# Reviewing a minibinder against a STAS/SEC14 domain protein

The binder covers an exposed strand at the target's N-terminus, the loops beside it and nearby helical patches. The target is a STAS/SEC14 domain-containing protein from Colwelliaceae, and the binder has 87 residues. All structures and binding changes here are computed, not measured.

Target sequence: MRWEVDMNRHGKITFTWENDLFISKVEGPFNELGLAYYSSEIKKSVISKDFKQWRRIEVWDEESIASPETLNIGKELYDWCKNNGCVLEAIVLSTHLQKHIVKDIFKSKIEIFQNITEAKAWLSAHTDKSVTKNEN

Starting binder: MEIDADFSGEPGRIRVEIPAPPPDGDEDDPERVVFDLRASQDGNTVVFEAEETPAVAQLSDATLRALLVIAASIYRRGLRRYRRRRR

Predicted complex (target, then binder):
Amino acid sequence: MRWEVDMNRHGKITFTWENDLFISKVEGPFNELGLAYYSSEIKKSVISKDFKQWRRIEVWDEESIASPETLNIGKELYDWCKNNGCVLEAIVLSTHLQKHIVKDIFKSKIEIFQNITEAKAWLSAHTDKSVTKNEN
Amino acid sequence: MEIDADFSGEPGRIRVEIPAPPPDGDEDDPERVVFDLRASQDGNTVVFEAEETPAVAQLSDATLRALLVIAASIYRRGLRRYRRRRR
Repeated sequence: MRWEVDMNRHGKITFTWENDLFISKVEGPFNELGLAYYSSEIKKSVISKDFKQWRRIEVWDEESIASPETLNIGKELYDWCKNNGCVLEAIVLSTHLQKHIVKDIFKSKIEIFQNITEAKAWLSAHTDKSVTKNEN
Repeated sequence: MEIDADFSGEPGRIRVEIPAPPPDGDEDDPERVVFDLRASQDGNTVVFEAEETPAVAQLSDATLRALLVIAASIYRRGLRRYRRRRR
């Protein structure tokens, strides 16, 4: 069995905003060039919207995996988002391999869901708590 | 997931070890899929070869393609480090 892999940019992220909710479709696999490019595009969009607080969902396709070095770019983007007004983040995964990778890199710091409906429900419930701030 | 590369020979060798897809249904004791790749660089392309084994055959095309992109990145980075160390 034989395969060839070019070392150009691999991976694609498309995204949209629903008010203060950033929703992205993550289509892997990623190399460092691919994730760095889209990380920059995401930061530009966040800065352009200038929300004081915002929320984020990532929907990963089954090919969305990356090396440890490439995932460090993802961790840097995660930290940047939190430092730039992102108050909640959810990830929708589709494979056991992805779940293993995300838990290894992010441990318990990120909420993982099996579908976007569950992720949106979770965000709505926690947005209500965040707005009220009754839980000191 | 573990991906280890050895550059001491030609072609290079890469071992991939990942948790198995759950076709076996044993969620408490997941099997691991282990397979080896032979790797070489041809310009801006990494060429992989592997034996067709049960381990490789059980992977979806999407999973295998994704693992090969990862392996290519590890191979290129590791090869650069290997060459610098030999100077």

Binder strand 4 pairs with the backbone of target M1, W3, V5 and M7. Binder helix 2 lies across that strand and target P29 and I65, reaching the acidic E32, E63 and E69. The binder's N-terminal region meets target H96, L97, H100 and I101.

Each variant edits the incumbent, the best binder so far. Edited positions always belong to the binder.

## D4→P

D4, in strand 1, has no lasting contact with the target. In the computational screen, D4→P is predicted to weaken binding, so the starting design stays.

Proline makes no steady contact either, and binder M1 and I74 lose links to target H100 and S67, respectively. Lacking a backbone NH, proline may disturb the strand.

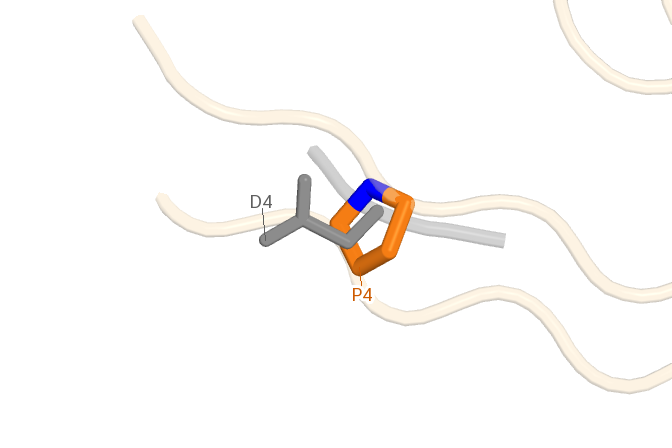
D4→P, with the old side chain gray and the new one orange; target residues, blue in other close-ups, are too distant to draw. In every panel, a dashed line is a polar contact in that particular model; some don't hold up in repeat predictions, and the text doesn't count them.

## L68→V

L68, in helix 2, rests against target W3. When L68→V is introduced, the modelled complex is tighter, and this variant becomes the incumbent.

Valine touches both target W3 and V5, although binder M1 loses target L97. The shorter, branched side chain probably seats the helix better against the target strand.

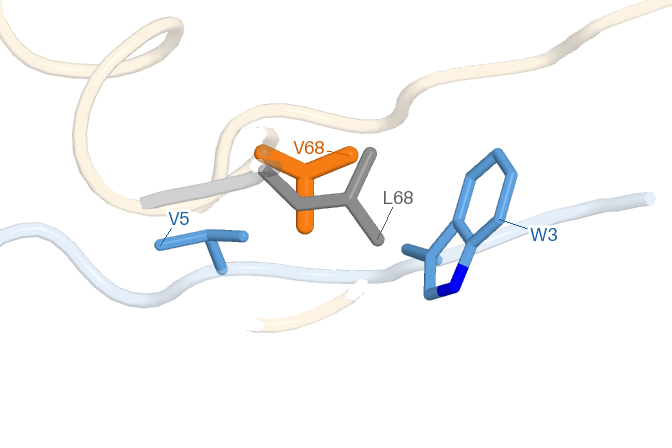
L68→V beside target W3 and V5.

## P22→M and A66→T

Loop residue P22 touches target H96, while A66 in helix 2 nestles among target P29, E63 and I65. Scoring P22→M with A66→T suggests much poorer binding, and neither is kept.

Methionine leaves target H96, threonine loses target E63, and neighbouring binder residues A62 and L67 also shed contacts. Threonine may crowd a tight site, but either edit could be responsible.

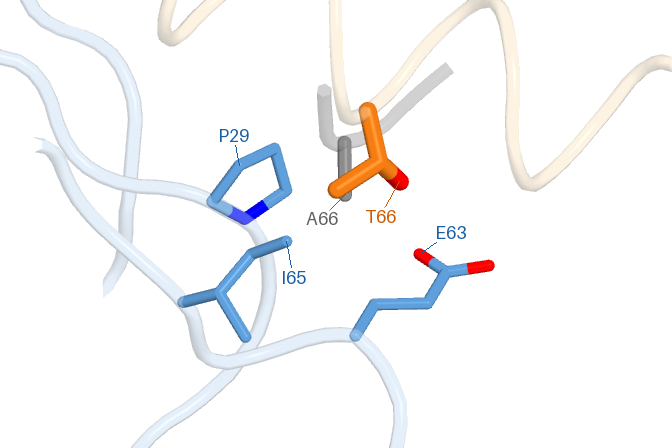
A66→T beside target P29, E63 and I65.

## V69→W and R77→H

In helix 2, V69 contacts target V5, H10 and P29, and R77 forms salt bridges with target E32 and E69. Following V69→W and R77→H, predicted binding is sharply reduced. The incumbent stands.

Tryptophan reaches further, even hydrogen bonding to the backbone of target F30, but loses H10. Histidine touches target E32 and forms neither salt bridge. Lost charge pairing, added bulk or both may outweigh the new contacts.

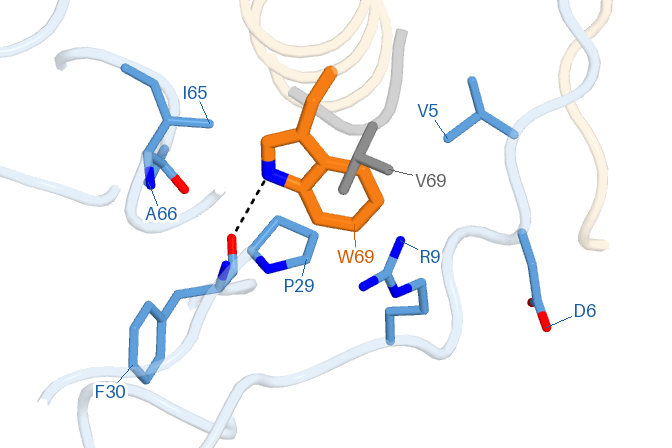
V69→W among target V5, D6, R9, P29, F30, I65 and A66.

## E27→R and R77→K

Loop residue E27 has no steady partner in this incumbent, while R77 pairs with target E32 and E69. In this model, E27→R with R77→K appears to leave binding about the same, so the pair is not adopted.

R27 also finds no partner, and binder M1 loses its hydrogen bond to target H100. Lysine preserves both salt bridges, suggesting that either positive side chain suits this acidic patch.

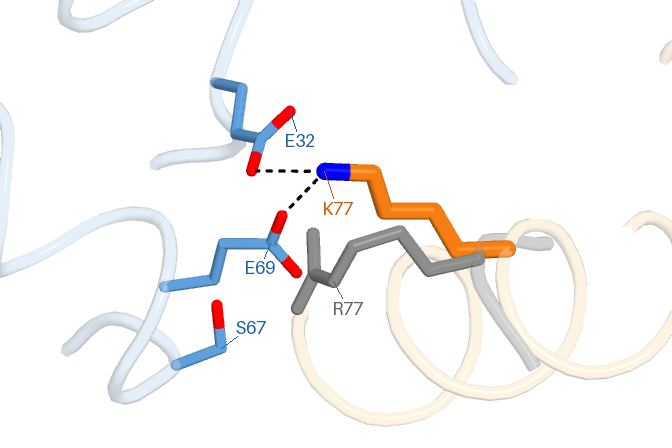
R77→K beside target E32, S67 and E69.

## L64→Y and A66→S

In helix 2, L64 lies against target W3, and A66 against target P29, E63 and I65. The screen predicts that L64→Y with A66→S weakens binding, and both are dropped.

Tyrosine still touches target W3, while serine trades packing against target E63 for a hydrogen bond to its backbone. That bond may not repay the cost of burying polar groups.

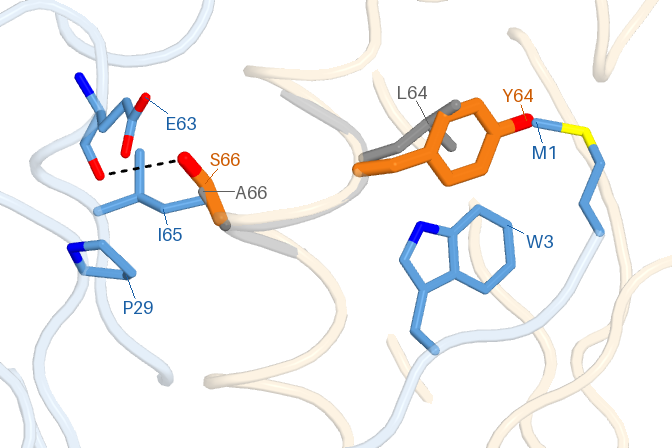
L64→Y and A66→S with target M1, W3, P29, E63 and I65.

## N44→T and V56→A

Loop residue N44 packs and pairs backbones with target M7 and hydrogen bonds to N8. V56, in helix 1, grazes target M1. When N44→T and V56→A are introduced, the modelled complex is far weaker. Neither is retained.

Threonine keeps only the backbone bond, alanine has no steady contact, and binder L64 and A72 lose their hold on the target strand. The pair plausibly loosens both ends of that strand.

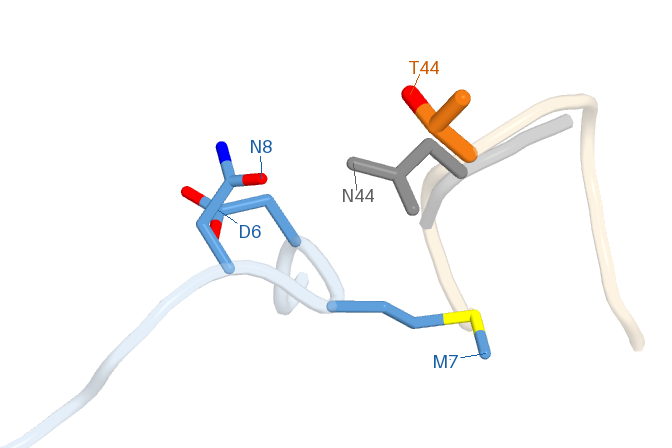
N44→T beside target D6, M7 and N8.

## I70→V and R77→K

In helix 2, I70 covers target I65, A66 and S67, and R77 bridges to target E32 and E69. Scoring I70→V with R77→K suggests better binding, and both join L68→V in the incumbent.

Valine keeps the same partners. Lysine retains both salt bridges and adds packing against target E32, while binder M1 loses its bond to target H100. Since R77→K brings no clear gain alongside E27→R, a better fit of valine is a plausible cause, though neither edit is tested alone.

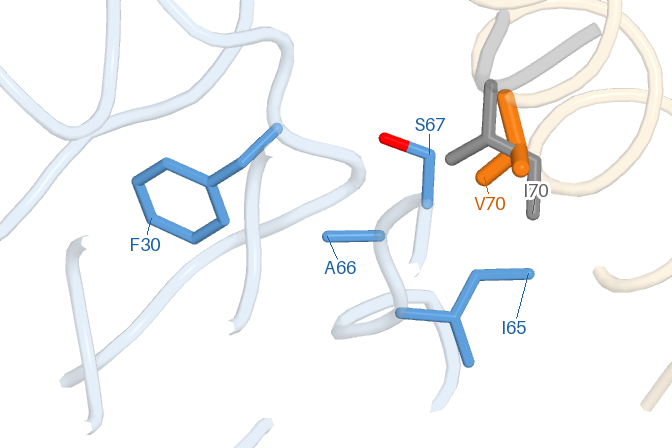
I70→V beside target F30, I65, A66 and S67.

## E27→L and A66→L

E27 now hydrogen bonds to target H96, and A66 still sits among target P29, E63 and I65. Following E27→L and A66→L, computed binding is greatly reduced, so both are discarded.

L27 merely brushes target H96. L66 keeps alanine's partners, but binder A62 loses target E63 and binder V69 loses target V5, as though the larger side chain props the helix away.

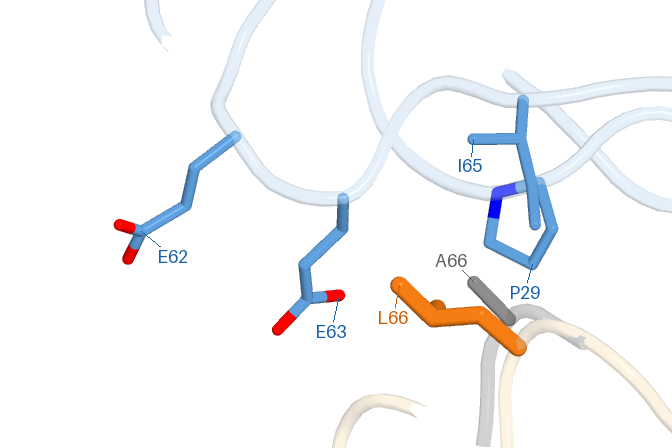
A66→L beside target P29, E62, E63 and I65.

## P30→E

P30 sits in a loop with no regular target partner. In this model, P30→E appears to leave the binder no better or worse at binding, and proline stays.

Glutamate hydrogen bonds to target H96 and H100. Such bonds may gain little because they replace bonds to water.

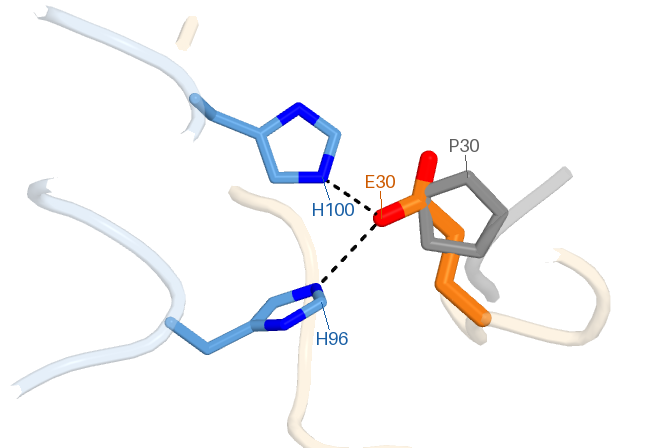
P30→E beside target H96 and H100.

## A72→I and R76→M

In helix 2, A72 meets target V5 and M7, and R76 leans on that same M7. In the screen, A72→I with R76→M is predicted to weaken binding severely. The incumbent is unchanged.

Both positions keep their partners, but binder V68 loses target V5. Isoleucine may be too bulky for the gap between helix and strand.

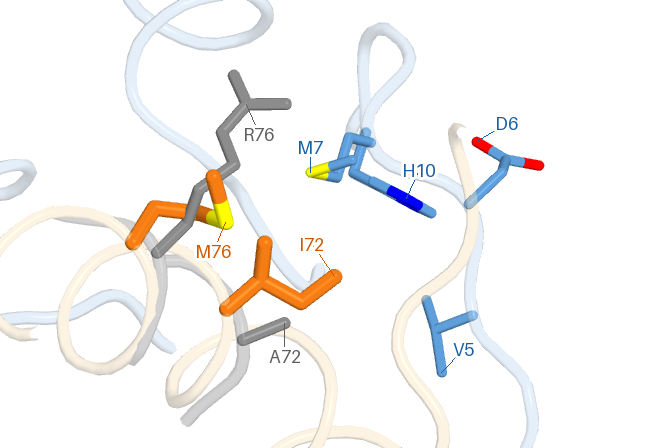
A72→I and R76→M with target V5, D6, M7 and H10.

## P22→A and R76→L

P22 contacts target H96, and R76 contacts target M7. When P22→A and R76→L are introduced, the predicted complex is about as tight as before, and neither is carried forward.

Both contacts survive, though binder N44 loses its bond to target N8 and binder V46 loses target M7. Position 76 seems to supply nonpolar packing more than charge, which points suspicion at A72→I in the previous variant.

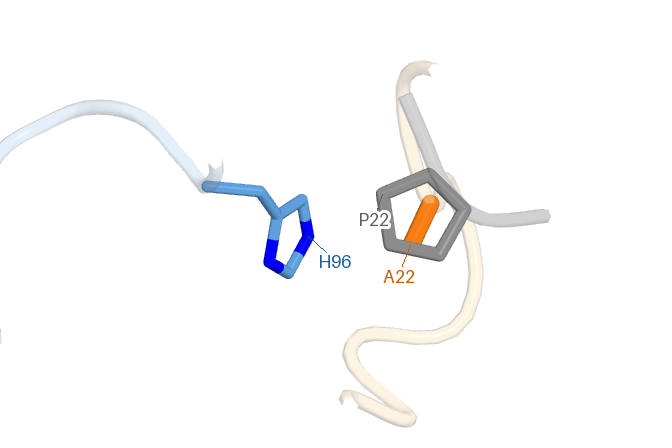
P22→A beside target H96.

## A66→V and A72→L

A66 faces target P29, E63 and I65, while A72 faces target V5 and M7. Scoring A66→V with A72→L suggests far poorer binding, so both alanines remain.

Valine keeps its site's contacts, but leucine loses target V5, and binder R65 loses its salt bridge to target E63. New contacts elsewhere, including a hydrogen bond from binder S73 to target E32, suggest that the added bulk shifts the helix.

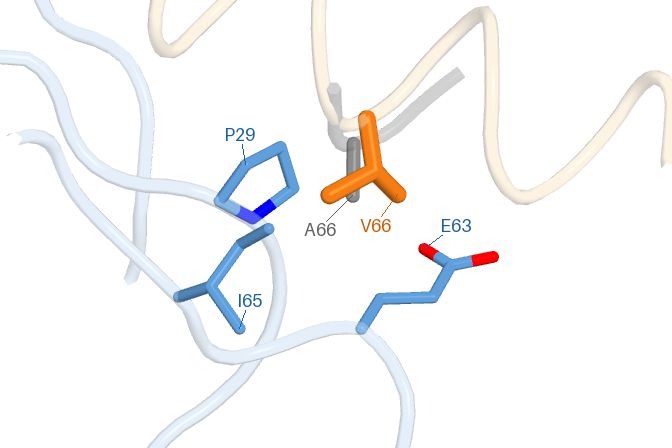
A66→V beside target P29, E63 and I65.

## A66→V

Here A66, against target P29, E63 and I65, is edited alone. Following A66→V, predicted binding is strongly reduced, and the edit is set aside.

Valine touches the same residues, but binder A62 loses target E63 and binder L67 loses target I65. This edit alone is enough for a large loss, probably because the site has room for little more than a methyl group.

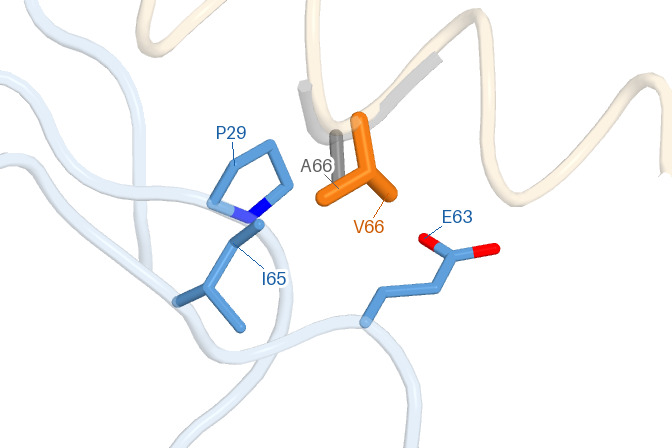
A66→V with target P29, E63 and I65.

## D26→P

Loop residue D26 makes no persistent target contact. In this model, D26→P appears to leave binding essentially unchanged, and the incumbent holds.

Proline also lacks a partner, and contact with target H96 passes from binder P22 to P21. The loop seems able to absorb the added rigidity.

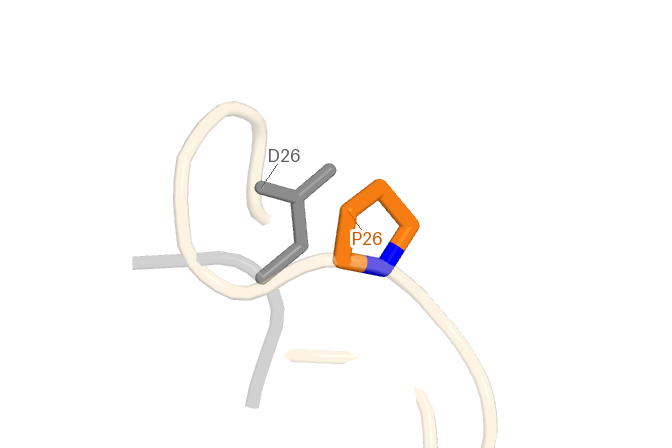
D26→P, with no target residue near enough to draw.

## P19→L and V47→I

P19, in strand 2, lies against target H96, L97 and H100, and V47, in strand 4, against target R2. The screen predicts weaker binding for P19→L with V47→I, and neither is kept.

Leucine only skims target H100, and isoleucine makes glancing contact with target R2, W3 and E4. Snug packing seems to give way to looser contact at both sites.

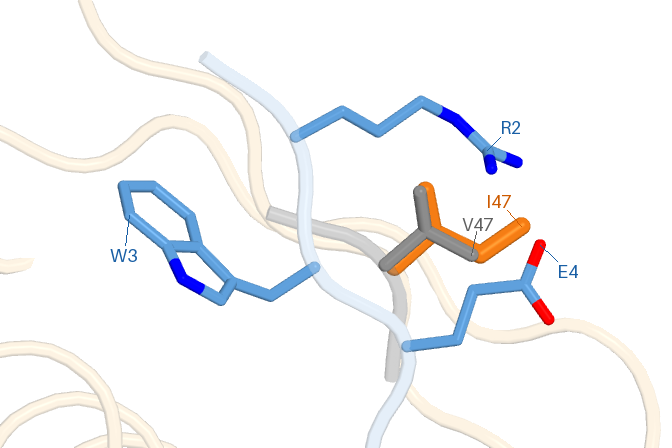
V47→I beside target R2, W3 and E4.

## L37→Y and R81→E

L37, in strand 3, just reaches target W3, while R81 in helix 2 forms a salt bridge with target E69. When L37→Y and R81→E are introduced, the computed complex is weaker, so the incumbent stays.

Tyrosine settles against target W3 as binder L64 loses it. Glutamate gives up the salt bridge and places negative charge near an acidic patch, a likely contributor to the loss.

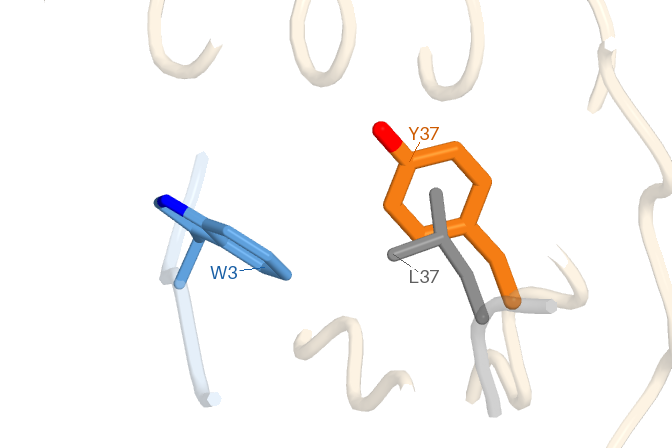
L37→Y beside target W3.

## I18→L and V70→F

I18, in strand 2, contacts target L97, and V70 covers target I65, A66 and S67. Scoring I18→L with V70→F suggests much poorer binding. Both are rejected.

Leucine hardly reaches target L97. Phenylalanine adds target P68, but binder V69 and A72 lose target V5 and M7, respectively. The ring may lift the helix off the target strand.

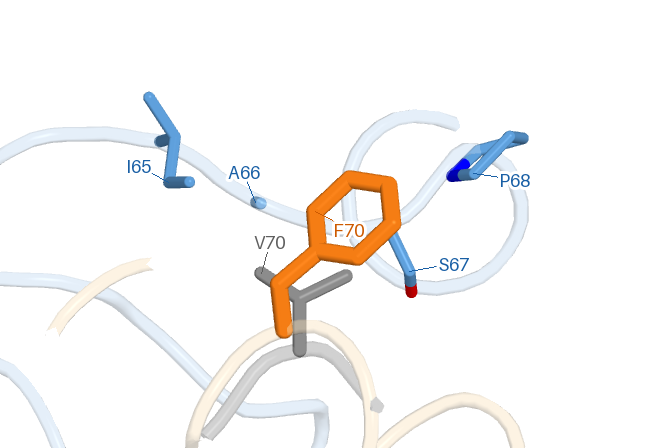
V70→F beside target I65, A66, S67 and P68.

## The design with L68→V, I70→V and R77→K

The best design overall carries these three edits. It is predicted to bind better than the start, and its interface is modelled with confidence.

Final binder: MEIDADFSGEPGRIRVEIPAPPPDGDEDDPERVVFDLRASQDGNTVVFEAEETPAVAQLSDATLRALVVVAASIYRKGLRRYRRRRR

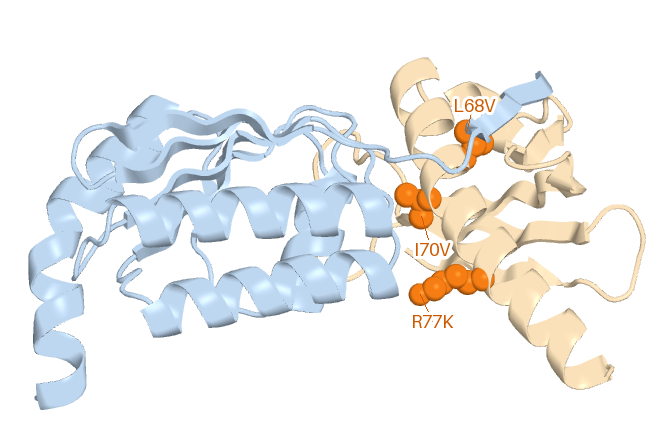
The final complex, with the target pale blue, the binder pale orange and side chains that differ from the start as orange spheres.

## What this target wants from a binder

The predictions favor an interface built on backbone pairing between binder N44, V46, F48 and A50 and the target's N-terminal strand, with helix 2 packed closely alongside. That helix does best with compact nonpolar side chains: valine at 68, 69 and 70, and alanine at 66 and 72. The evidence is most direct at 66 and 68, where edits are tested alone.

At the edges, they favor positive charge at binder 77 and 81, facing the target's E32 and E69 patch, and keeping binder I18 and P19 against the helix around target L97. These preferences rest on paired edits. Binder loop positions 26 and 30 tolerate the edits tried, without a clear gain.

They argue against proline at binder position 4, giving up the salt bridges, and added bulk at binder 66, 69, 70 or 72. Larger side chains there often keep or gain contacts of their own while neighbouring residues lose theirs.